Side-chain swaps in an antibody against a glutaredoxin domain protein

This site asks a binder to handle two kinds of chemistry at once. Exposed hydrophobic side chains and a short polar loop sit beside several lysines, and any charge or polar group that gets covered has to give up some of its water. The target is a glutaredoxin domain-containing protein from unclassified Elusimicrobiota, and the binder is an antibody Fv.

Target sequence: MKKVVIYALSTCLWCKKTKKYFEEHGVPYEALDYDKQDEKKQAEMMKEMRAAGCSGSFPFLKVGNSCIQGYDPEEFQKLLEGK

Starting design: VH: QVQLVQSGAEVKKPGSSVKVSCKASGYTFIFYAYSWVRQAPGQGLEYLGIIEVFSDETNYNEKFKGRVTITADKSTSTAYMELSSLRSEDTAVYYCARPSFDDDPDEPGEFVWGQGTMVTVSS VL: DVVMTQSPLSLPVTLGQPASISCRSSQSIDDGDGLNYLYWFQQRPGQSPRRLIYEISKRASGVPDRFSGSGSGTDFTLKISRVEAEDVGVYYCMQLSDYLLTFGQGTKLEIK

Structure prediction before any mutation:
Amino acid sequence: MKKVVIYALSTCLWCKKTKKYFEEHGVPYEALDYDKQDEKKQAEMMKEMRAAGCSGSFPFLKVGNSCIQGYDPEEFQKLLEGK
Amino acid sequence: QVQLVQSGAEVKKPGSSVKVSCKASGYTFIFYAYSWVRQAPGQGLEYLGIIEVFSDETNYNEKFKGRVTITADKSTSTAYMELSSLRSEDTAVYYCARPSFDDDPDEPGEFVWGQGTMVTVSS
Amino acid sequence: DVVMTQSPLSLPVTLGQPASISCRSSQSIDDGDGLNYLYWFQQRPGQSPRRLIYEISKRASGVPDRFSGSGSGTDFTLKISRVEAEDVGVYYCMQLSDYLLTFGQGTKLEIK
């Protein structure tokens, strides 16, 4: 099973919807709230997001070697179906 | 001390524009969205639009599309709403508001309102 | 587009009696993620609105327990178990979906 990692803002609707999506589908995930990290961790997270090529906003999802930017249930569904 | 402080009252002529400011304090401005809502005298609340500051993305009420522009200045922690081609029916109190969707059960998301800015459009 | 419809629009109440305000949405606010962003706001005369209820039934900090919210799907209710003089004002329901805020028309609560 591919590991799902979500970088989020604790204050954002789309991030909350994304976390809820994976919870309702019974998929374990790790979430890191960018706004609750110190400056060093924030810089590391932003560097990782930019390197993945789909940075620019939250939520940011990393699954294996793929990433998804934003709340996109269709992309989430494809990911869970073995993409 | 989470606070939204708006600019002062304005009197405008029809056909002009108004730009209302909303300065945030007591928290980190860029992690929140800021919405604008107005209330004509004796009327209900009417949504104008929202900006998500981190991404600089906006969404506008279709009714005001083409007349409203919402922006944010990260360096001054200030959101702005500009309404153009003003008419008498635009006379209203304009509010900024900050929704929050934090899941923390001890600090549930706040929905903070500014004090309001009266804009009067008259000749 | 979601339309929120409140009833009644005017609500005269005797002090100490209960009050009930209905809010109906034109579409279910359940967007399939189990999150229900249905709010109730109170606006006292001459003041900004303040949050009373969030997520249908959760009271905001500092809101007396005589206020309660309930509902699901398209039908939502705000109840005040015992109206006090300080409760005078206009009450709005609001639905938030995809960062679009949709308000009901407001219910003006007055003491008889």

All structures and outcomes here are model predictions, not experimental results. Numbering runs sequentially along each chain and follows no antibody scheme. Binder residues are marked heavy or light, and each variant is built on and compared with the incumbent, the best design so far.

Heavy F101N changes a CDR-H3 phenylalanine that lies against target Thr11, Cys12, Leu13 and Lys16. In the prediction, the swap appears to impair binding. The variant cannot be placed reliably, so its contacts are unknown, but a small amide presumably covers this patch less well than a ring.

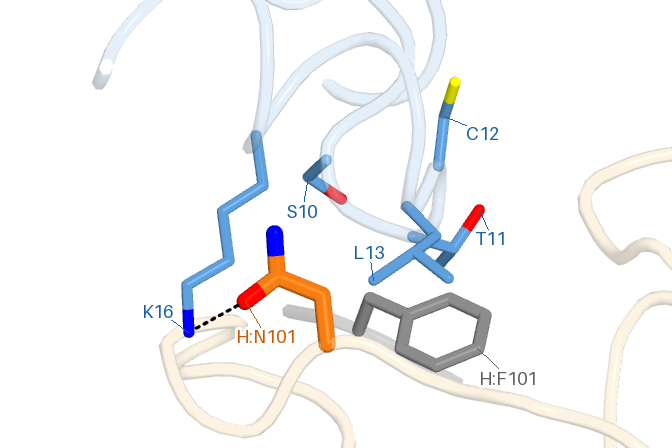
Heavy F101N near target Thr11, Cys12, Leu13 and Lys16, with the old side chain gray, the new one orange and target residues blue. The close-ups each come from a single predicted structure, whose polar contacts are dashed; the text counts only contacts that most of the models share.

Heavy D103Y replaces a CDR-H3 aspartate that forms a salt bridge with target Lys16. Relative to the incumbent, it makes the predicted interaction weaker. The tyrosine rests on target Lys16 and Lys20, while heavy Asp102 gains a backbone hydrogen bond to target Lys16 and loses its bridge to target Lys36. The new contacts apparently do not repay two lost charge pairs.

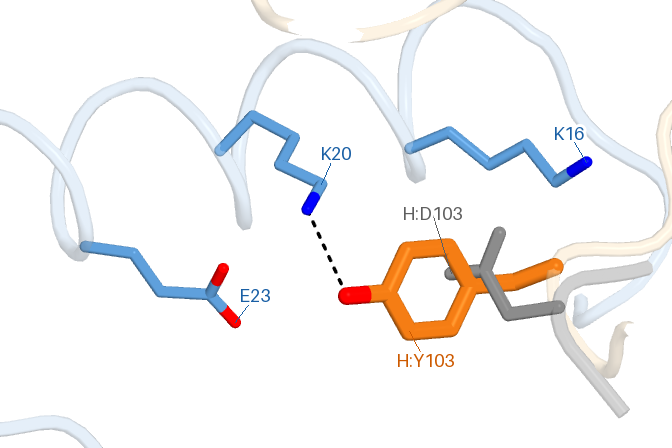
Heavy D103Y with target Lys16, Lys20 and Glu23.

Heavy D102Y + light Y37H alters both chains. The aspartate pairs backbone to backbone with target Ser10 and bridges to target Lys36, and the CDR-L1 tyrosine touches target Leu13 and Lys16. This variant's computed affinity comes out far behind the incumbent's. With no dependable structure, contacts cannot explain the drop, and either swap could be responsible.

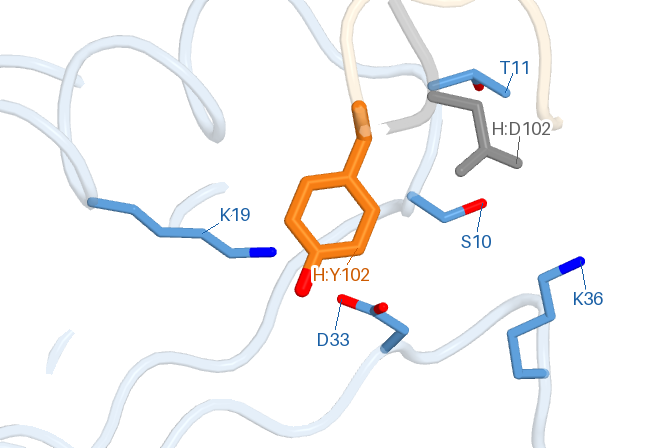
Heavy D102Y with target Ser10, Thr11 and Lys36.

Heavy Y32Q + light L35D replaces a CDR-H1 tyrosine resting on target Thr11 and a CDR-L1 leucine lying across target Lys16, Lys17 and Lys20. Going by the model, the pair likely makes a looser binder. The new geometry is uncertain. Both swaps remove nonpolar surface, a plausible cost, but their effects cannot be separated.

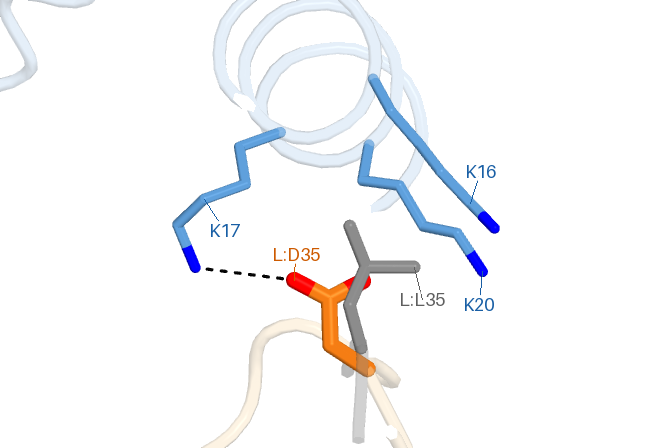
Light L35D with target Lys16, Lys17 and Lys20.

Heavy E52R + light L96A changes a CDR-H2 glutamate that grazes target Cys12 and a CDR-L3 leucine with no lasting target contact. As modelled, the variant probably binds more strongly, and both swaps are carried forward. The arginine just brushes target Trp14 and the alanine target Leu13, while light Ser97 gains a backbone hydrogen bond to target Lys17. Such faint direct contacts explain little. CDR-L3 may settle differently, but neither swap can take the credit alone.

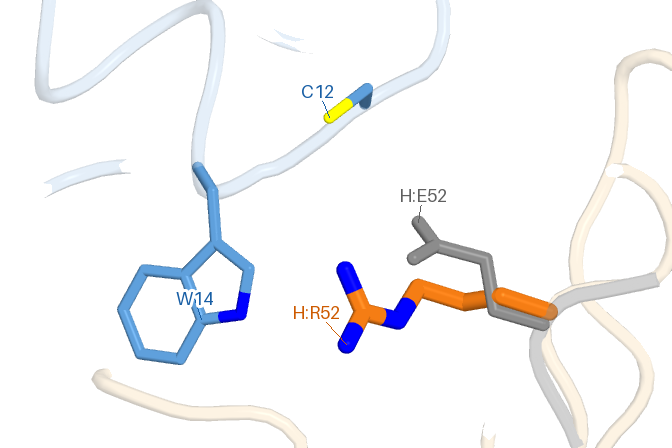
Heavy E52R with target Cys12 and Trp14.

Heavy S100K + heavy F101M changes two CDR-H3 neighbors. The serine skims target Thr11, and the phenylalanine now shares a backbone hydrogen bond with that threonine and covers target Cys12 and Leu13. The pair appears to impair predicted binding severely, and no trustworthy pose emerges. Losing the ring could be costly, as could adding a long cation near a lysine-rich site.

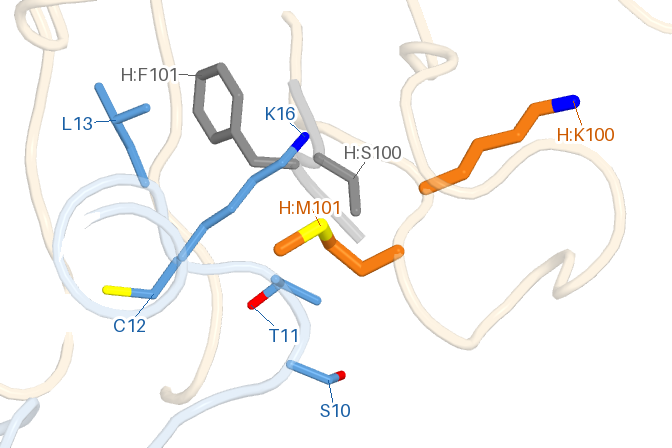
Heavy S100K + heavy F101M, laid onto the earlier design's pose, with target Thr11, Cys12, Leu13 and Lys16.

Heavy D102S shortens the aspartate that touches target Ser10, bonds to its backbone and bridges to target Lys36. Relative to the incumbent, it makes the modelled interaction stronger, so the serine stays. Of those contacts, only the backbone hydrogen bond remains. The salt bridge from this position seems dispensable, perhaps because a small neutral residue holds the same backbone pairing with less cost in shedding water.

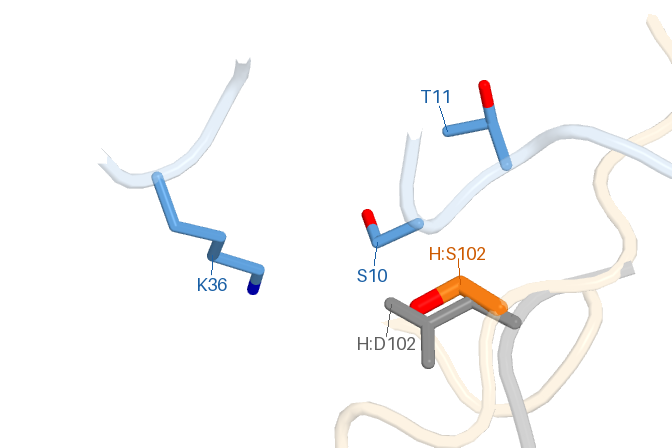
Heavy D102S with target Ser10, Thr11 and Lys36.

Heavy Y32N + light A96I replaces the tyrosine on target Thr11 and the alanine at the edge of target Leu13. The variant's predicted affinity comes out far behind. Asparagine hardly reaches the threonine, isoleucine still only grazes the leucine, and heavy Phe101 loses its backbone bond to target Thr11. A loosened hold on that loop is a reasonable explanation, though either swap may contribute.

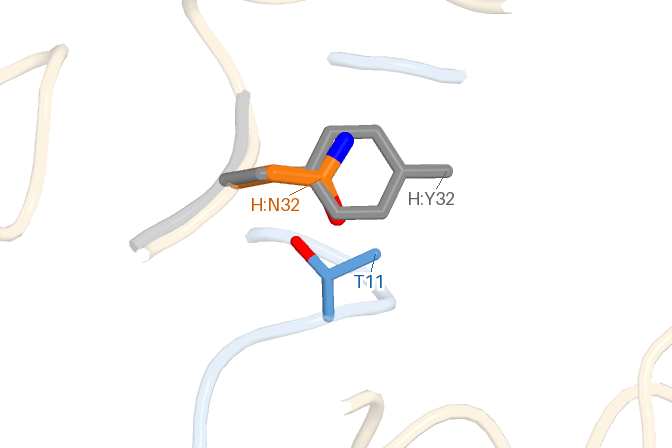
Heavy Y32N with target Thr11.

Light D33L changes a CDR-L1 aspartate that, in the incumbent, forms a salt bridge with target Lys17. By the prediction it likely makes a tighter binder, and this variant becomes the incumbent. Leucine lies against target Lys17, Lys20, Tyr21 and Tyr71. Meanwhile light Tyr37 loses contact with target Lys17, and light Glu55 loses its bridge to target Lys16. Lysine has a long hydrocarbon stem beneath its charge, and these stems and the two rings probably form a nonpolar patch worth more than the lost pairs.

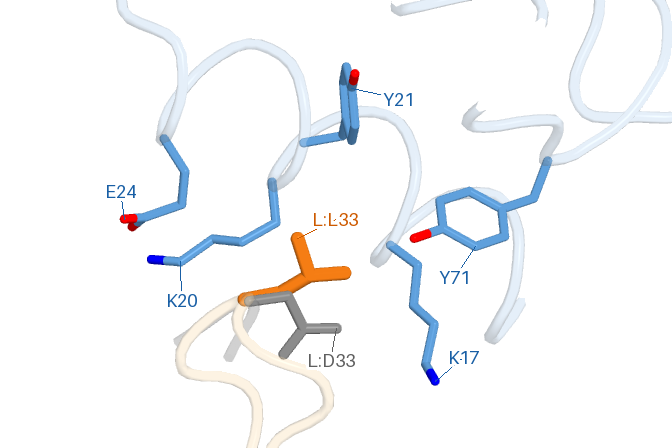
Light D33L with target Lys17, Lys20, Tyr21 and Tyr71.

Heavy F101G removes the side chain covering target Thr11, Cys12 and Leu13. In the model, this variant probably binds far less strongly. The backbone bond to target Thr11 survives, but light Tyr99 lets go of target Leu13 and light Asp98 leaves target Trp14. New contacts, including hydrogen bonds from heavy Arg52 and Glu57 to target Phe58 and Ser57 respectively, do not compensate. The ring seems to support the neighboring light-chain contacts as well as making its own.

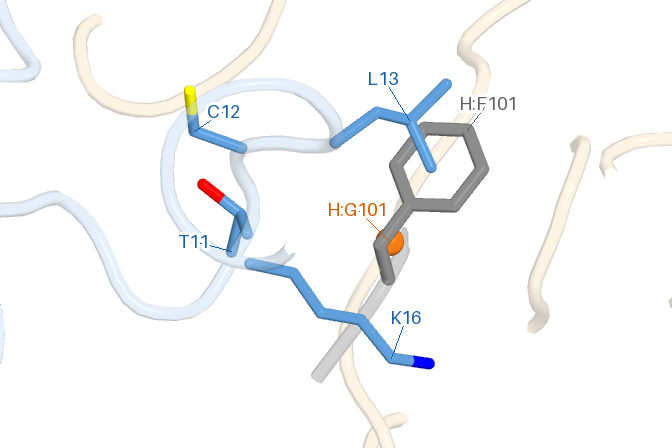
Heavy F101G with target Thr11, Cys12, Leu13 and Lys16.

Heavy S102Q + light L33Y enlarges the serine paired with target Ser10 and the leucine on target Lys17, Lys20, Tyr21 and Tyr71. Relative to the incumbent, the computed interaction is weaker. Glutamine hydrogen-bonds to target Ser10 and touches target Thr11, while tyrosine trades target Lys17 and Tyr71 for Glu24 and His25. Light Glu55 regains its salt bridge, but heavy Phe101 loses both its bond and its packing with target Thr11. Either larger residue may fit its space less well.

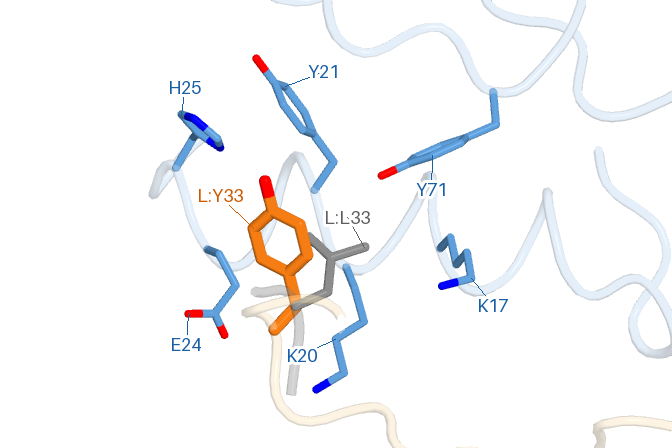
Light L33Y with target Lys17, Lys20, Tyr21, Glu24, His25 and Tyr71.

Heavy Y32L puts an aliphatic side chain in place of the ring on target Thr11. It appears to have essentially no effect on predicted binding, and the incumbent keeps its tyrosine. Leucine makes the same contact, which suggests that nonpolar bulk suffices here without a ring or hydroxyl.

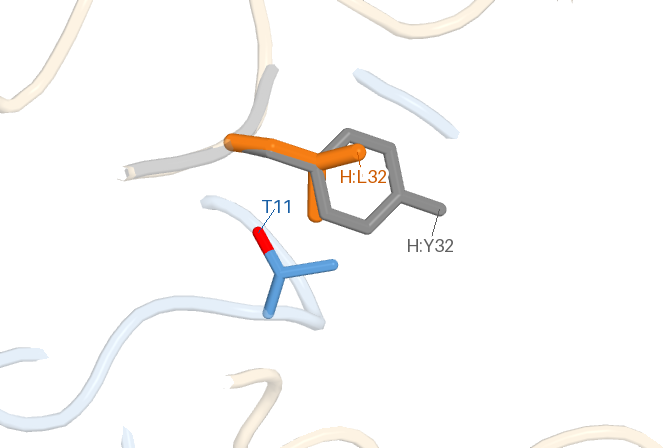
Heavy Y32L with target Thr11.

Heavy F54L + light S97D changes a CDR-H2 phenylalanine nestled against target Tyr34, Met46 and Phe58, and the CDR-L3 serine with a backbone hydrogen bond to target Lys17. The variant's expected affinity comes out behind the incumbent's. Leucine exchanges target Met46 for Leu9, and aspartate bridges to target Lys17. Heavy Arg52, light Tyr37 and light Glu55 also gain contacts, so the contacts alone do not account for the result. Poorer filling of the hydrophobic patch is one possibility.

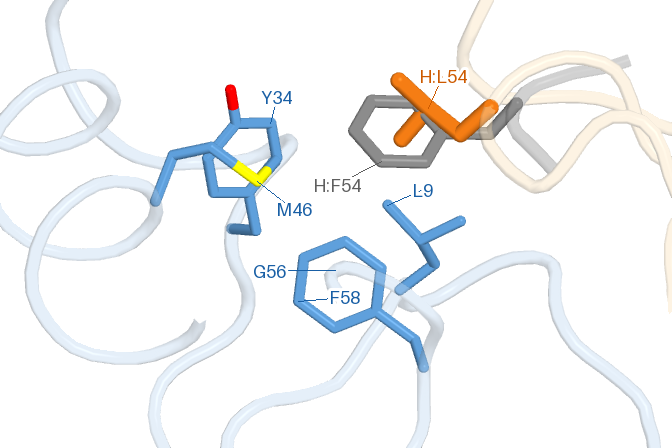
Heavy F54L with target Leu9, Tyr34, Met46 and Phe58.

Heavy F54D, on its own, replaces the same ring on target Tyr34, Met46 and Phe58. According to the prediction, the variant probably binds less strongly. Aspartate touches target Leu9, Ser57 and Phe58, and both it and heavy Arg52 hydrogen-bond to the backbone of target Phe58. These and other added contacts apparently cannot make up for leaving target Tyr34 and Met46 and setting a charge beside nonpolar groups.

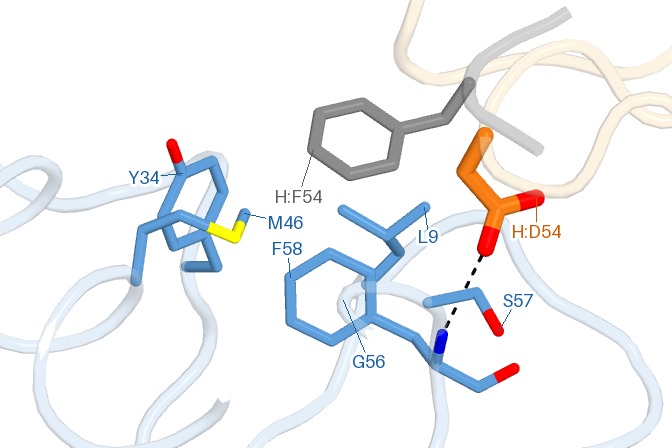
Heavy F54D with target Leu9, Tyr34, Met46, Ser57 and Phe58.

Heavy F101I substitutes a branched hydrophobe for the ring on target Thr11, Cys12 and Leu13. As computed, it likely makes a much looser binder. Isoleucine touches target Leu13 and Lys16 but leaves Thr11 and Cys12, and the backbone bond goes too. Light Leu33 and Tyr37 pick up contacts with target Glu24 and Lys17 respectively. Hydrophobicity alone seems insufficient at this position, where the flat shape and reach of the ring probably matter.

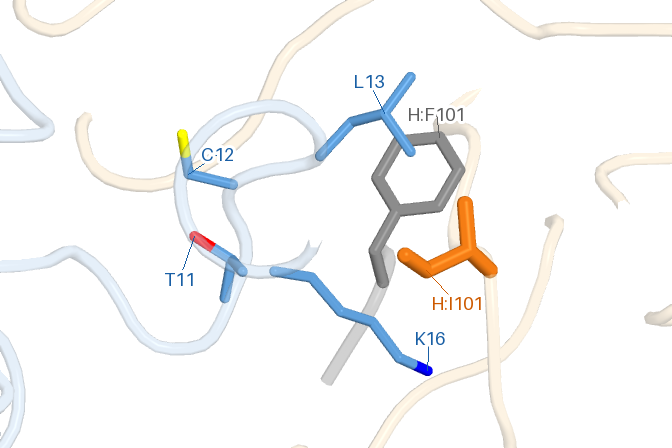
Heavy F101I with target Thr11, Cys12, Leu13 and Lys16.

The best design overall carries heavy E52R + heavy D102S + light D33L + light L96A. It is predicted to bind far better than the start, and its interface is modelled with confidence.

Final design: VH: QVQLVQSGAEVKKPGSSVKVSCKASGYTFIFYAYSWVRQAPGQGLEYLGIIRVFSDETNYNEKFKGRVTITADKSTSTAYMELSSLRSEDTAVYYCARPSFSDDPDEPGEFVWGQGTMVTVSS VL: DVVMTQSPLSLPVTLGQPASISCRSSQSIDDGLGLNYLYWFQQRPGQSPRRLIYEISKRASGVPDRFSGSGSGTDFTLKISRVEAEDVGVYYCMQASDYLLTFGQGTKLEIK

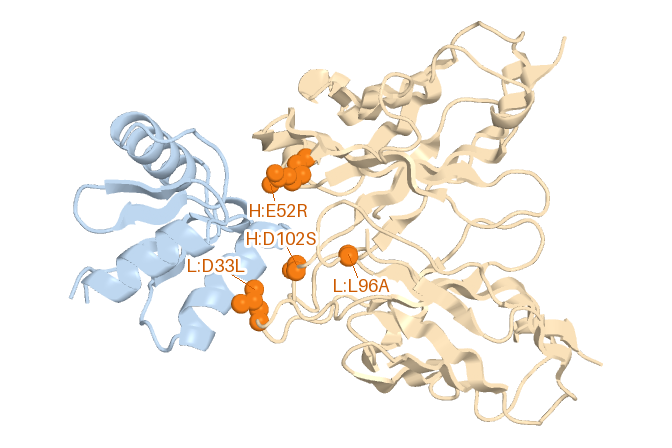
The whole final complex, with the target pale blue, the binder pale orange and side chains that differ from the start as orange spheres.

For this target, the predictions favor a close fit on the stretch from Ser10 to Trp14. Phenylalanine at heavy 101 is the clearest preference, as asparagine, glycine and isoleucine each fall short. Beside it, heavy 102 does best with a small serine that keeps the backbone pairing, and heavy 32 accepts tyrosine or leucine. Farther out, the models favor phenylalanine at heavy 54 for the patch around target Met46, and leucine at light 33 for the lysine stems and tyrosines. Heavy Arg52 and light Ala96 are supported only as a pair. Heavy Phe31 and light Tyr99 also carry the modelled interface, though neither is varied.

Acids are favored selectively. Aspartate at heavy 103 is preferred to tyrosine opposite target Lys16, and the final model also pairs heavy Asp104 with target Lys36 and light Asp31 with target Lys17. The predictions argue against assuming that every position near a lysine needs an acid, against trading the rings at heavy 54 and 101 for polar groups, and against swaps that pull CDR-H3 away from target Thr11.